# Editing a minibinder against a DUF397 domain-containing protein

Our target was a DUF397 domain-containing protein from Pseudonocardiaceae.

Target sequence: MTATLGRAGWRISSYSSNGESCVDVDFTASGVEIRHSQHPHGPRIEFTADEWTAWLDEVGGGVVTNDNGAVTVRTYDGGWLVTAMRTSHELRYTIAEIDAFRRGVLDGEFSRENALAATP

Starting binder sequence: SPLKDFFVEMLLEFYSDEEALEIVEEMLEYLQEYFEKNGDPKDENEFFRAAFFLYDVKEKLKEEIERRRQQ

The predicted pose of the binder on its target:
């Protein structure tokens, strides 16, 4: 099947309770982009493949080290403020949104291989 | 984890399925409100550890409820 022009399609964790509120992830030719699913026209943050792997390890571990190369994470209003190191774009997630994402990460839902296998 | 499994078993020992889930959700709400009002930024990883523990309990609780319904 022809890969759609550099994008696999936006997806969220299977653990998102209503499908509307979550870390939204898209696999691109150059790496990975994230946004907030409720703000499709809002900021996006880009990761290389290596940066994505490193960030997923942090997310899966539930501990912020900021050693992934792409983003810094700080607490904001009981959730995460995710800031792109290269652009300073910001994304804000509640703790519930981050937990849903974390669970998807722990189940392997956001590795490039698994994500592309699930794309119709 | 033995501790998460213990929490799940104890909740279902004393509460209905719906009550058990509601209690965990209330614990999460209380934890978040407590941190918002009283939290020290240096403790943010401890807050997330506690929150993720409760979310893990909630998920295990859902799984155990489903498992028991199929017995």
């Amino acid at each position: 099947m022809t890969a759609t022009l550099g994008r696999a399609g936006w997806r969220i964790s299977s653990y998102s309770s209503n499908g509307e509120s979550c870390v939204d992830v898209d696999f691109t030719a150059s790496g990975v982009e994230i946004r907030h699913s409720q703000h499709p026209h809002g900021p996006r943050i880009e990761f290389t493949a290596d940066e994505w792997t490193a960030w997923l390890d942090e997310v899966g571990g539930g501990v912020v080290t900021n050693d992934n190369g792409a983003v810094t994470v700080r607490t904001y209003d009981g959730g995460w403020l995710v800031t792109a190191m290269r652009t300073s774009h910001e994304l804000r997630y509640t703790i519930a949104e981050i937990d849903a994402f974390r669970r998807g990460v722990l189940d392997g839902e956001f590795s490039r291989e698994n994500a592309l296998a699930a794309t119709p | 984890s033995p501790l998460k499994d213990f929490f799940v078993e104890m909740l279902l020992e004393f509460y209905s399925d719906e009550e058990a889930l509601e209690i965990v959700e209330e614990m999460l709400e209380y934890l978040q409100e407590y941190f918002e009002k009283n939290g020290d930024p240096k403790d943010e990883n401890e807050f997330f550890r506690a929150a993720f523990f409760l979310y893990d309990v909630k998920e295990k609780l859902k799984e155990e409820i489903e498992r028991r319904r199929q017995q």

Every structure and outcome here was predicted by a model, and none was measured in the laboratory.

## N45V and F52Q

We begin in the binder's third helix, with N45V and F52Q. Asn45 hydrogen-bonded to the backbone of the target's Val64, while Phe52 lay against the target's Gly62, Ile95, Ile98, Asp99 and Arg102.

The calculation disfavored this mutant, so the starting design remained the incumbent, our best so far. No reliable bound structure emerged. Valine has no side-chain group for hydrogen bonding, and glutamine is a polar substitute for a ring resting on isoleucines, so either edit could have been responsible.

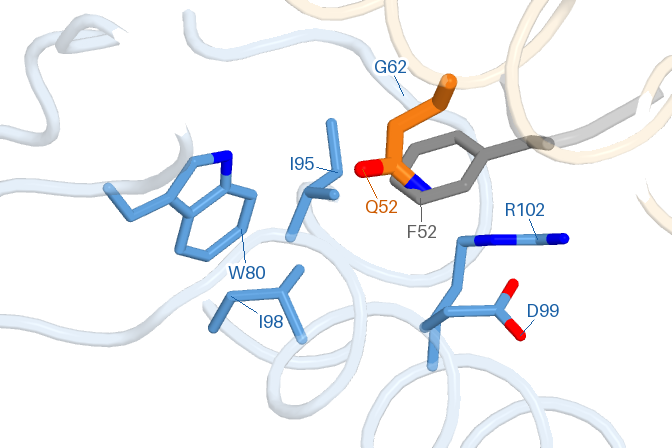
F52Q beside the target's Gly62, Trp80, Ile95, Ile98, Asp99 and Arg102, with the old side chain gray, the new one orange and target residues blue. Each close-up shows one of several predicted models, with close polar atoms joined by dashes; the discussion ignores those that don't recur across predictions.

## F47Y and Y55F

Next, F47Y added a hydroxyl to one ring on helix 3, and Y55F removed one from another. Phe47 rested on the target's loop residue Gly78. Tyr55 met Ala96 and Asp99 on a target helix, and its backbone hydrogen-bonded to Arg103.

Computed binding went up sharply, and this mutant became the incumbent. Tyr47 now hydrogen-bonded to the backbone of Gly78, and Phe55 kept the earlier contacts while also reaching Ile95. The binder's Asn45 gained contact with the target's Val63. Plausibly each ring now suited its surroundings, with a hydroxyl facing exposed backbone and a plain ring facing hydrocarbon.

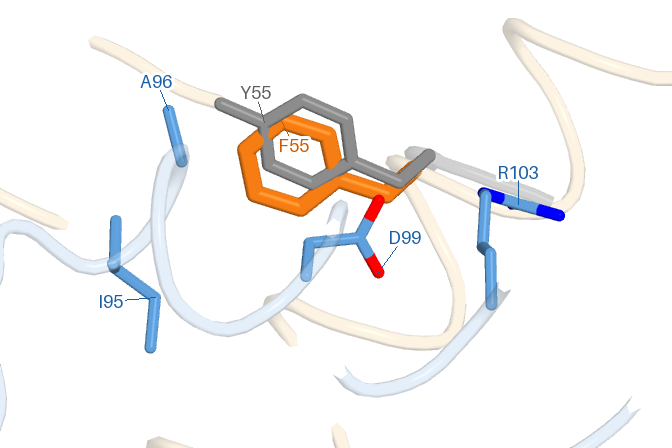
Y55F with the target's Ile95, Ala96, Asp99 and Arg103.

## E44M, R49V, D56E and E59Q

Now take E44M, R49V, D56E and E59Q, all on helix 3. Glu44 lay along the target's Arg74 and Thr75, hydrogen-bonding to the latter's backbone and side chain, and Arg49 grazed Val63. Asp56 made salt bridges to the target's Arg102 and Arg103, despite the like charge of Asp99 nearby, and Glu59 leaned on Arg103.

The combination was predicted to diminish binding and was dropped. Met44 added contact with Val64 but lost the hydrogen bonds, Val49 just brushed Gly62, and Gln59 stayed on Arg103. Glu56 bridged only to Arg102. The lost polar interactions may have outweighed the added packing.

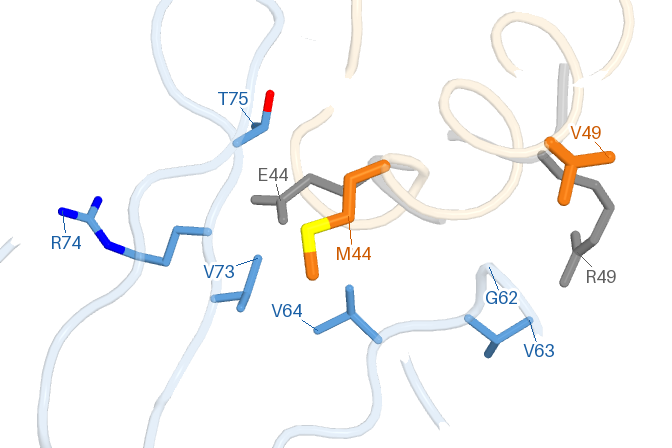
E44M and R49V near the target's Gly62, Val63, Val64, Arg74 and Thr75.

## Q32V and A51E

Q32V replaced a helix 2 glutamine that hydrogen-bonded to the backbone of the target's Asp77. A51E replaced a helix 3 alanine that lightly touched the target's Ile95.

This mutant was strongly disfavored by the calculation, which could not place it with confidence, and the incumbent stood. Valine could not keep the hydrogen bond, and glutamate probably brought unwelcome bulk and charge next to an isoleucine.

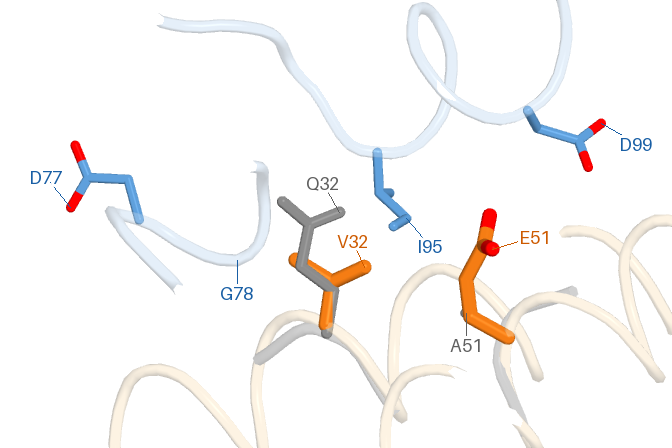
Q32V and A51E, overlaid on the incumbent's pose, with the target's Asp77, Gly78, Ile95 and Asp99.

## F52R and D56A

F52R and D56A lay one turn apart on helix 3. Phe52 covered the target patch around Ile95 and Ile98, and Asp56 paired with the target's Arg102 and Arg103.

Computed binding went down steeply, and neither edit was kept. There was no trustworthy complex to inspect, but consider the charges. The mutant gave up an acid and added a base opposite two arginines, while also losing a hydrophobic ring.

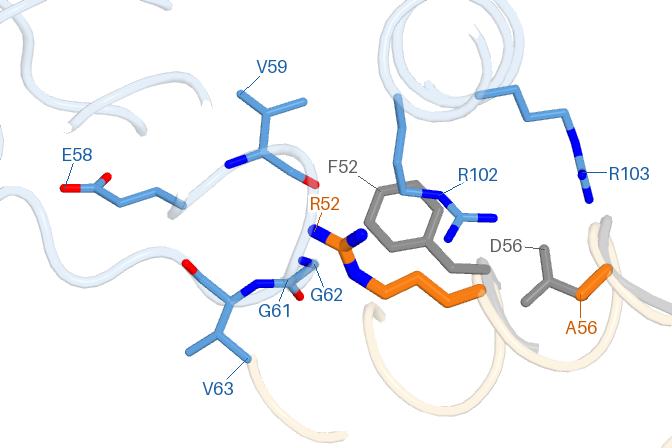
F52R and D56A, overlaid on the incumbent's pose, near the target's Gly62, Val63, Arg102 and Arg103.

## E36I and E46A

Here two binder glutamates were replaced, through E36I and E46A. Glu36, on helix 2, skimmed the target's Asp77 and Gly78. Glu46, on helix 3, had no consistent contact with the target.

The pair was predicted to boost binding, giving us a new incumbent. Ile36 settled against Asp77 and Gly78, while Ala46 also made no steady contact. Exchanging an acid near Asp77 for a side chain that could pack there is the likelier explanation, although alanine may have helped by stabilizing its helix.

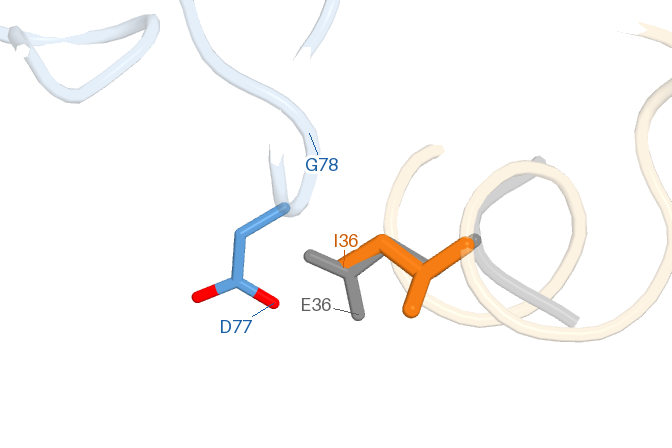
E36I beside the target's Asp77 and Gly78.

## F55N and E59Q

F55N and E59Q took us to the far end of the contact surface on helix 3. Phe55 lay over the target's Ile95, Ala96 and Asp99, and Glu59 rested on Arg103.

The calculation heavily disfavored the mutant, and we kept the incumbent. Asn55 touched Asp99 and made a backbone hydrogen bond to Arg103, but no longer reached Ile95 or Ala96. Gln59 held its contact, and the binder's Glu44 gained a hydrogen bond to the target's Thr75. Uncovering the hydrophobic residues was probably the main cost.

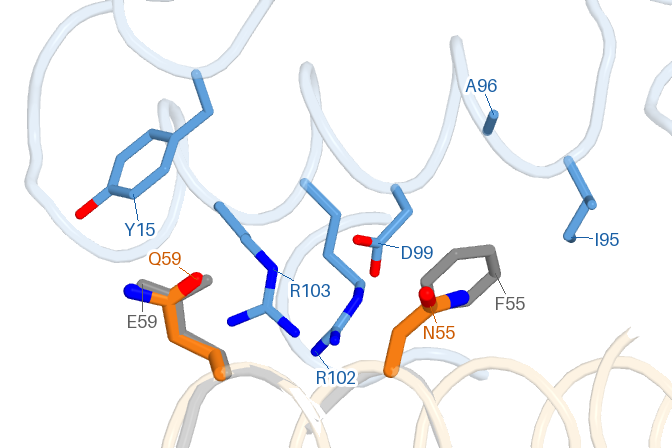
F55N and E59Q with the target's Ile95, Ala96, Asp99, Arg102 and Arg103.

## N45D, F48M, A51G and F52W

This mutant reworked the middle of helix 3 with N45D, F48M, A51G and F52W. Asn45 touched the target's Val63 and bonded to the Val64 backbone, and Phe48 nestled among Val64, Thr75, Trp80 and Ile95. Ala51 grazed Ile95, and Phe52 spanned from Gly62 to the target helix.

A large fall in computed binding ruled the set out, and the binding mode was left uncertain. Aspartate cannot donate a hydrogen bond as asparagine does, glycine tends to loosen helices, and tryptophan may have been too large. We cannot separate these possibilities.

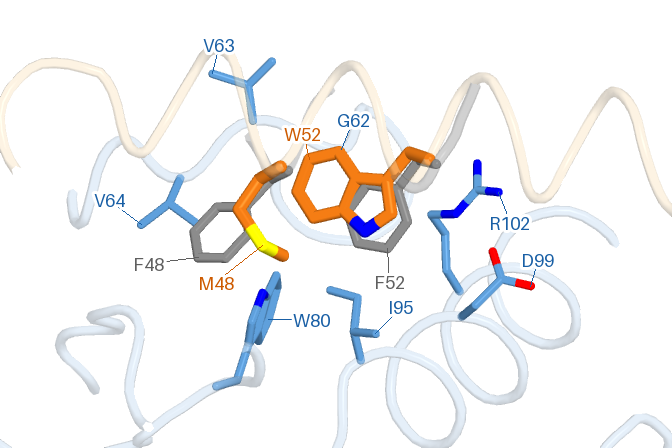
F52W and F48M, overlaid on the incumbent's pose, among the target's Gly62, Val64, Trp80, Ile95, Asp99 and Arg102.

## I36H and F48I

I36H changed the helix 2 residue that lay on the target's Asp77 and Gly78. F48I changed the helix 3 ring that contacted the target's Val64, Thr75, Trp80 and Ile95.

These edits were predicted to diminish binding greatly and were discarded. His36 kept only Asp77, and Ile48 lost Ile95. Small gains elsewhere, such as the binder's Gln32 reaching Ile95 and Tyr47 reaching Thr75, did not compensate. Isoleucine branches close to the backbone, and that shape may have fitted position 48 poorly.

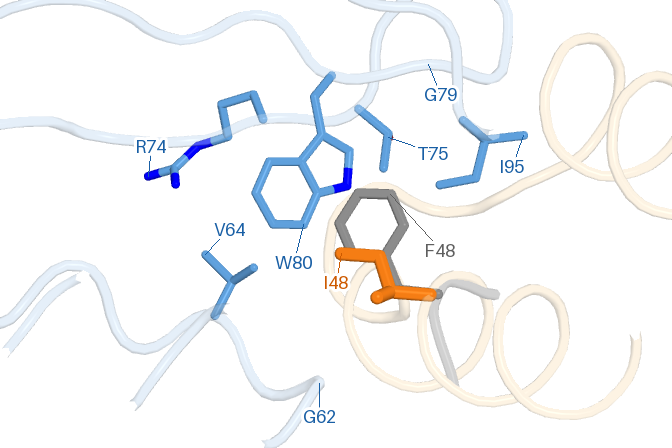
F48I with the target's Val64, Thr75, Trp80 and Ile95.

## I36H and E44Q

I36H appeared again, now with E44Q on helix 3. Ile36 covered the target's Asp77 and Gly78, while Glu44 lay along Arg74 and Thr75 and bonded to the Thr75 backbone.

Computed binding was essentially unchanged, so the incumbent stayed. His36 again touched only Asp77. Gln44 preserved the old contacts and added a hydrogen bond to the backbone of the target's Val73. Unless the two effects cancelled, histidine was tolerated at 36, which points to F48I as the previous mutant's main problem.

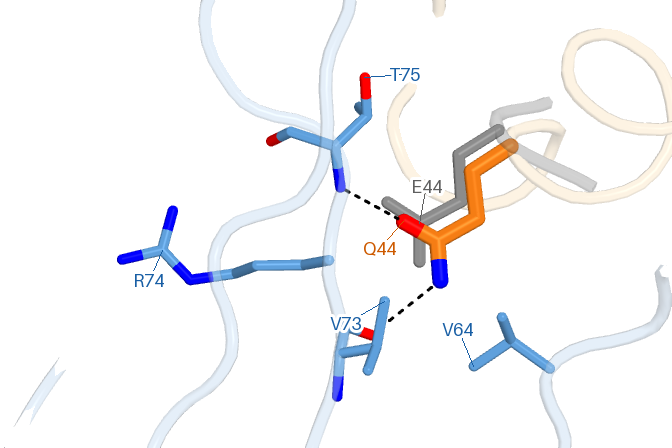
E44Q beside the target's Val64, Val73, Arg74 and Thr75.

## F48L and F55T

F48L and F55T each replaced a ring on helix 3. Phe48 sat by the target's Val64, Thr75 and Trp80, Phe55 sat by Ala96 and Asp99, and both touched Ile95.

The calculation strongly disfavored this pair, and it went no further. No dependable complex was found. Like asparagine before it, threonine was probably too small and polar for position 55, so this result told us little about leucine at 48.

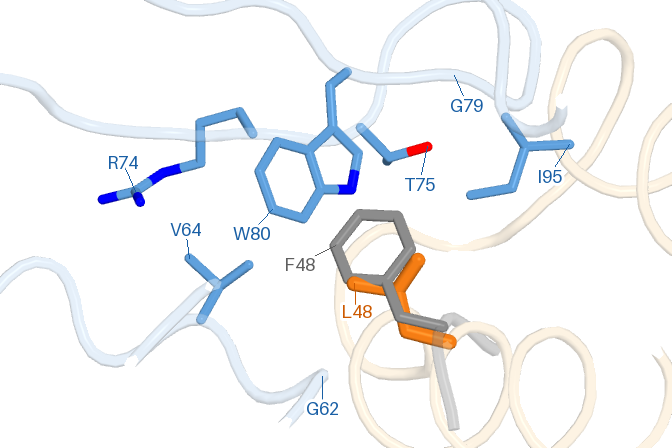
F48L, overlaid on the incumbent's pose, with the target's Val64, Thr75, Trp80 and Ile95.

## A51R, F52Q, D56F and E59Q

A51R, F52Q, D56F and E59Q all faced the target helix from binder helix 3. Ala51 brushed the target's Ile95, Phe52 covered the patch around Ile98, Asp56 bridged to Arg102 and Arg103, and Glu59 touched Arg103.

Down went computed binding, by a wide margin, and the incumbent remained. The model found no convincing arrangement. Removing two acids and adding an arginine presumably clashed with the target's arginines, and the ring at 52 was gone as well.

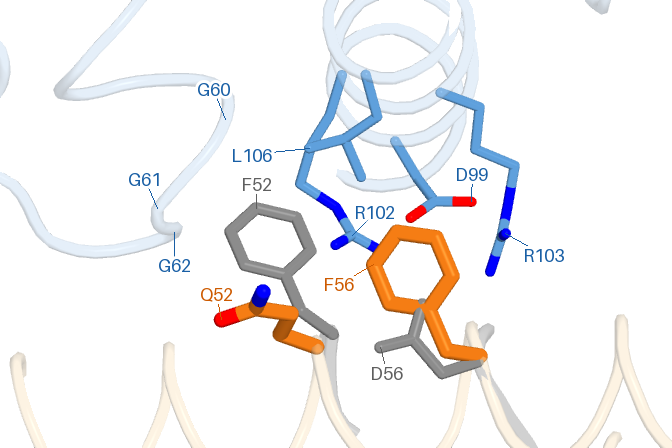
F52Q and D56F, overlaid on the incumbent's pose, near the target's Gly62, Asp99, Arg102 and Arg103.

## E44H and Y47S

E44H and Y47S altered two backbone-binding residues early in helix 3. Glu44 hydrogen-bonded to the target's Thr75 while touching Arg74, and Tyr47 both packed against and bonded to Gly78.

The mutant was predicted to diminish binding severely and was set aside, its placement on the target unresolved. Serine has a hydroxyl too, but it was probably far too short to put it where tyrosine did. Histidine's contribution remained unclear.

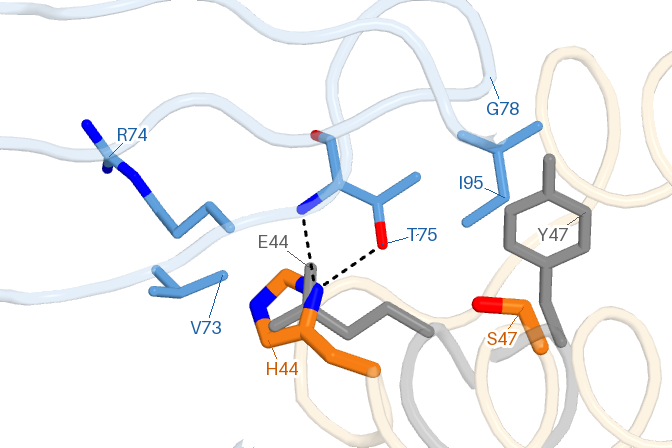
E44H and Y47S with the target's Val73, Arg74, Thr75 and Gly78.

## Y47L and E59D

Y47L and E59D lay three turns apart on helix 3. Tyr47 held the backbone of the target's Gly78, and Glu59 rested against the target's Arg103.

The calculation came out strongly against the pair, so neither was adopted. It offered no reliable bound structure. Leucine lacks both the ring and the hydroxyl, which seems a larger loss than shortening an acid, though either could have mattered.

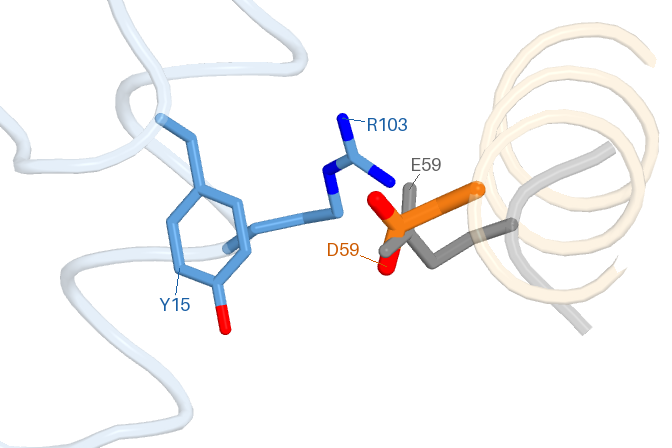
E59D near the target's Tyr15 and Arg103.

## Q32S and Y47F

Q32S shortened a helix 2 residue that now only grazed the target's Gly78 and Ile95. Y47F kept the helix 3 ring but removed the hydroxyl that bonded to the Gly78 backbone.

Computed binding went down substantially, leaving the incumbent in place. Ser32 made no consistent contact, and Phe47 still lay on Gly78 without the hydrogen bond. Together with the earlier gain when tyrosine arrived, this suggested that the hydroxyl mattered, although Q32S may have shared the cost.

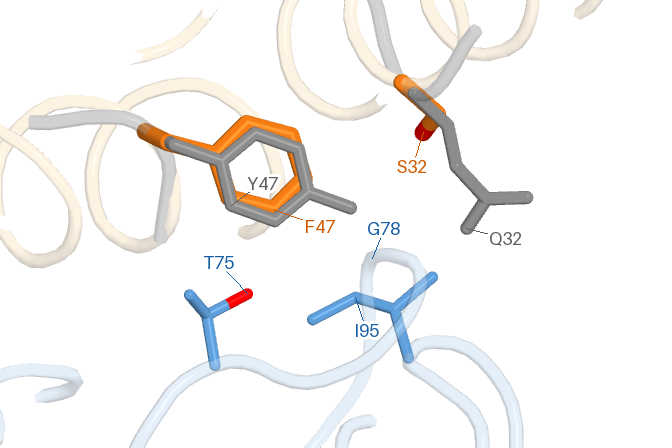
Y47F and Q32S with the target's Thr75, Gly78 and Ile95.

## F35H, P41E, E44I and F48L

F35H, P41E, E44I and F48L surrounded a target strand. Phe35, on helix 2, touched the target's Thr75, while Pro41, early in helix 3, made no steady contact. Glu44 lay on Arg74 and bonded to the Thr75 backbone, and Phe48 met Val64, Thr75, Trp80 and Ile95.

This mutant was favored by the calculation and became the incumbent. His35 hydrogen-bonded to Thr75, and Glu41 lay against Arg74 while bonding to both the backbone and side chain of Thr75. Ile44 packed against Val64, Arg74 and Thr75, whereas Leu48 kept only Trp80. The binder's Gln32 also settled onto Gly78, and Tyr47 reached Thr75.

Notice that Glu41 apparently took over the polar job of Glu44, which may explain why a hydrophobic residue at 44 was acceptable here when the mutant with methionine had been disfavored. No single edit can take the credit.

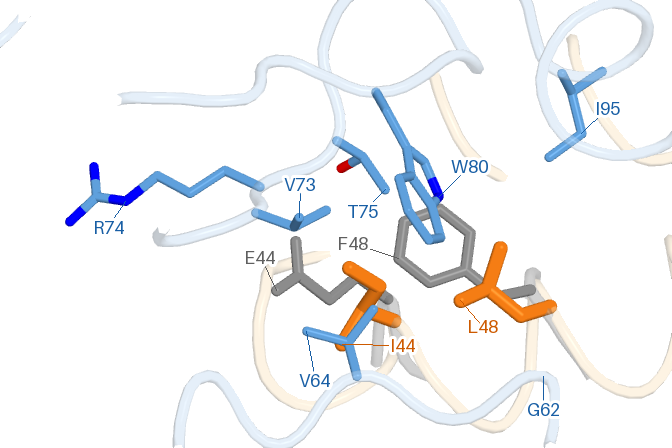
F48L and E44I among the target's Val64, Arg74, Thr75, Trp80 and Ile95.

## N45P and L48A

N45P and L48A were neighbors on one face of helix 3. Asn45 touched the target's Val63 and bonded to the Val64 backbone, and Leu48 rested on Trp80.

The two were predicted to diminish binding markedly and were not kept. The complex could not be modelled with confidence. Proline would remove the hydrogen bond and could distort the helix, while alanine would probably fall short of Trp80.

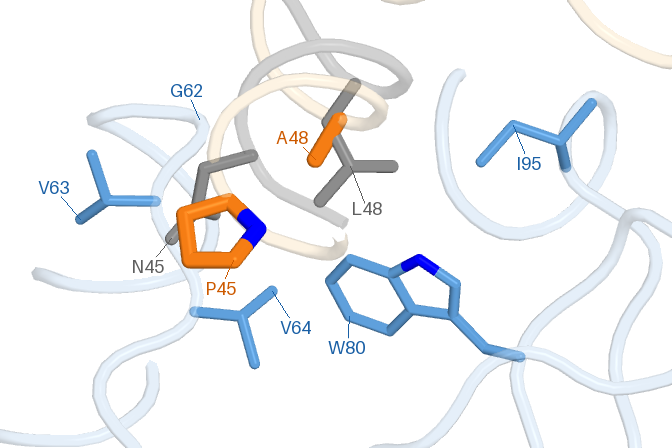
N45P and L48A with the target's Val63, Val64, Trp80 and Ile95.

## What this target wants from a binder

The best design overall carried F35H, E36I, P41E, E44I, E46A, F47Y, F48L and Y55F. Its predicted binding was far better than that of the start, and its interface was modelled with confidence.

Final binder sequence: SPLKDFFVEMLLEFYSDEEALEIVEEMLEYLQEYHIKNGDEKDINAYLRAAFFLFDVKEKLKEEIERRRQQ

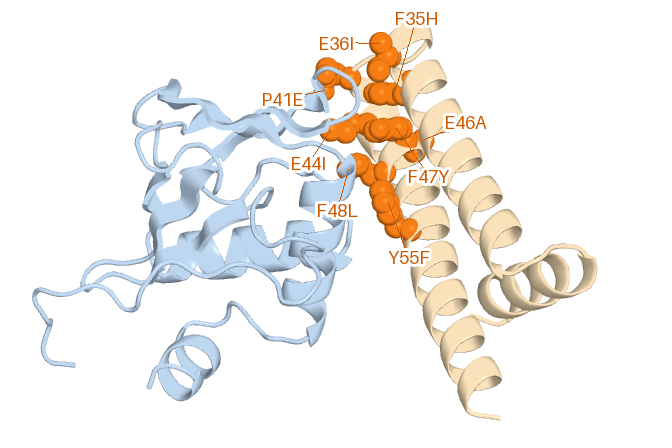
The final complex, with the target pale blue, the binder pale orange and side chains that differ from the start as orange spheres.

Against the target helix, the predictions favored phenylalanine at binder positions 52 and 55, covering Ile95, Ala96 and Ile98. They also favored keeping Asp56 opposite the target's Arg102 and Arg103, with Glu59 alongside.

Along the target's strands and loops, they favored well-placed hydrogen bonds: the binder's Tyr47 to the Gly78 backbone, Asn45 to the Val64 backbone, and His35 and Glu41 to Thr75. Hydrophobic packing filled in around them, with Ile36 on the Asp77 loop, Ile44 by Val64, and phenylalanine or, in the final setting, leucine at 48 against Trp80.

The predictions argued against polar replacements for the rings at 52 and 55, losing the hydroxyl at 47, isoleucine or alanine at 48, large charged residues at 51, and an acid at 36 near the target's Asp77. Since every mutant combined edits, these preferences were inferred from combinations, and each would need testing on its own.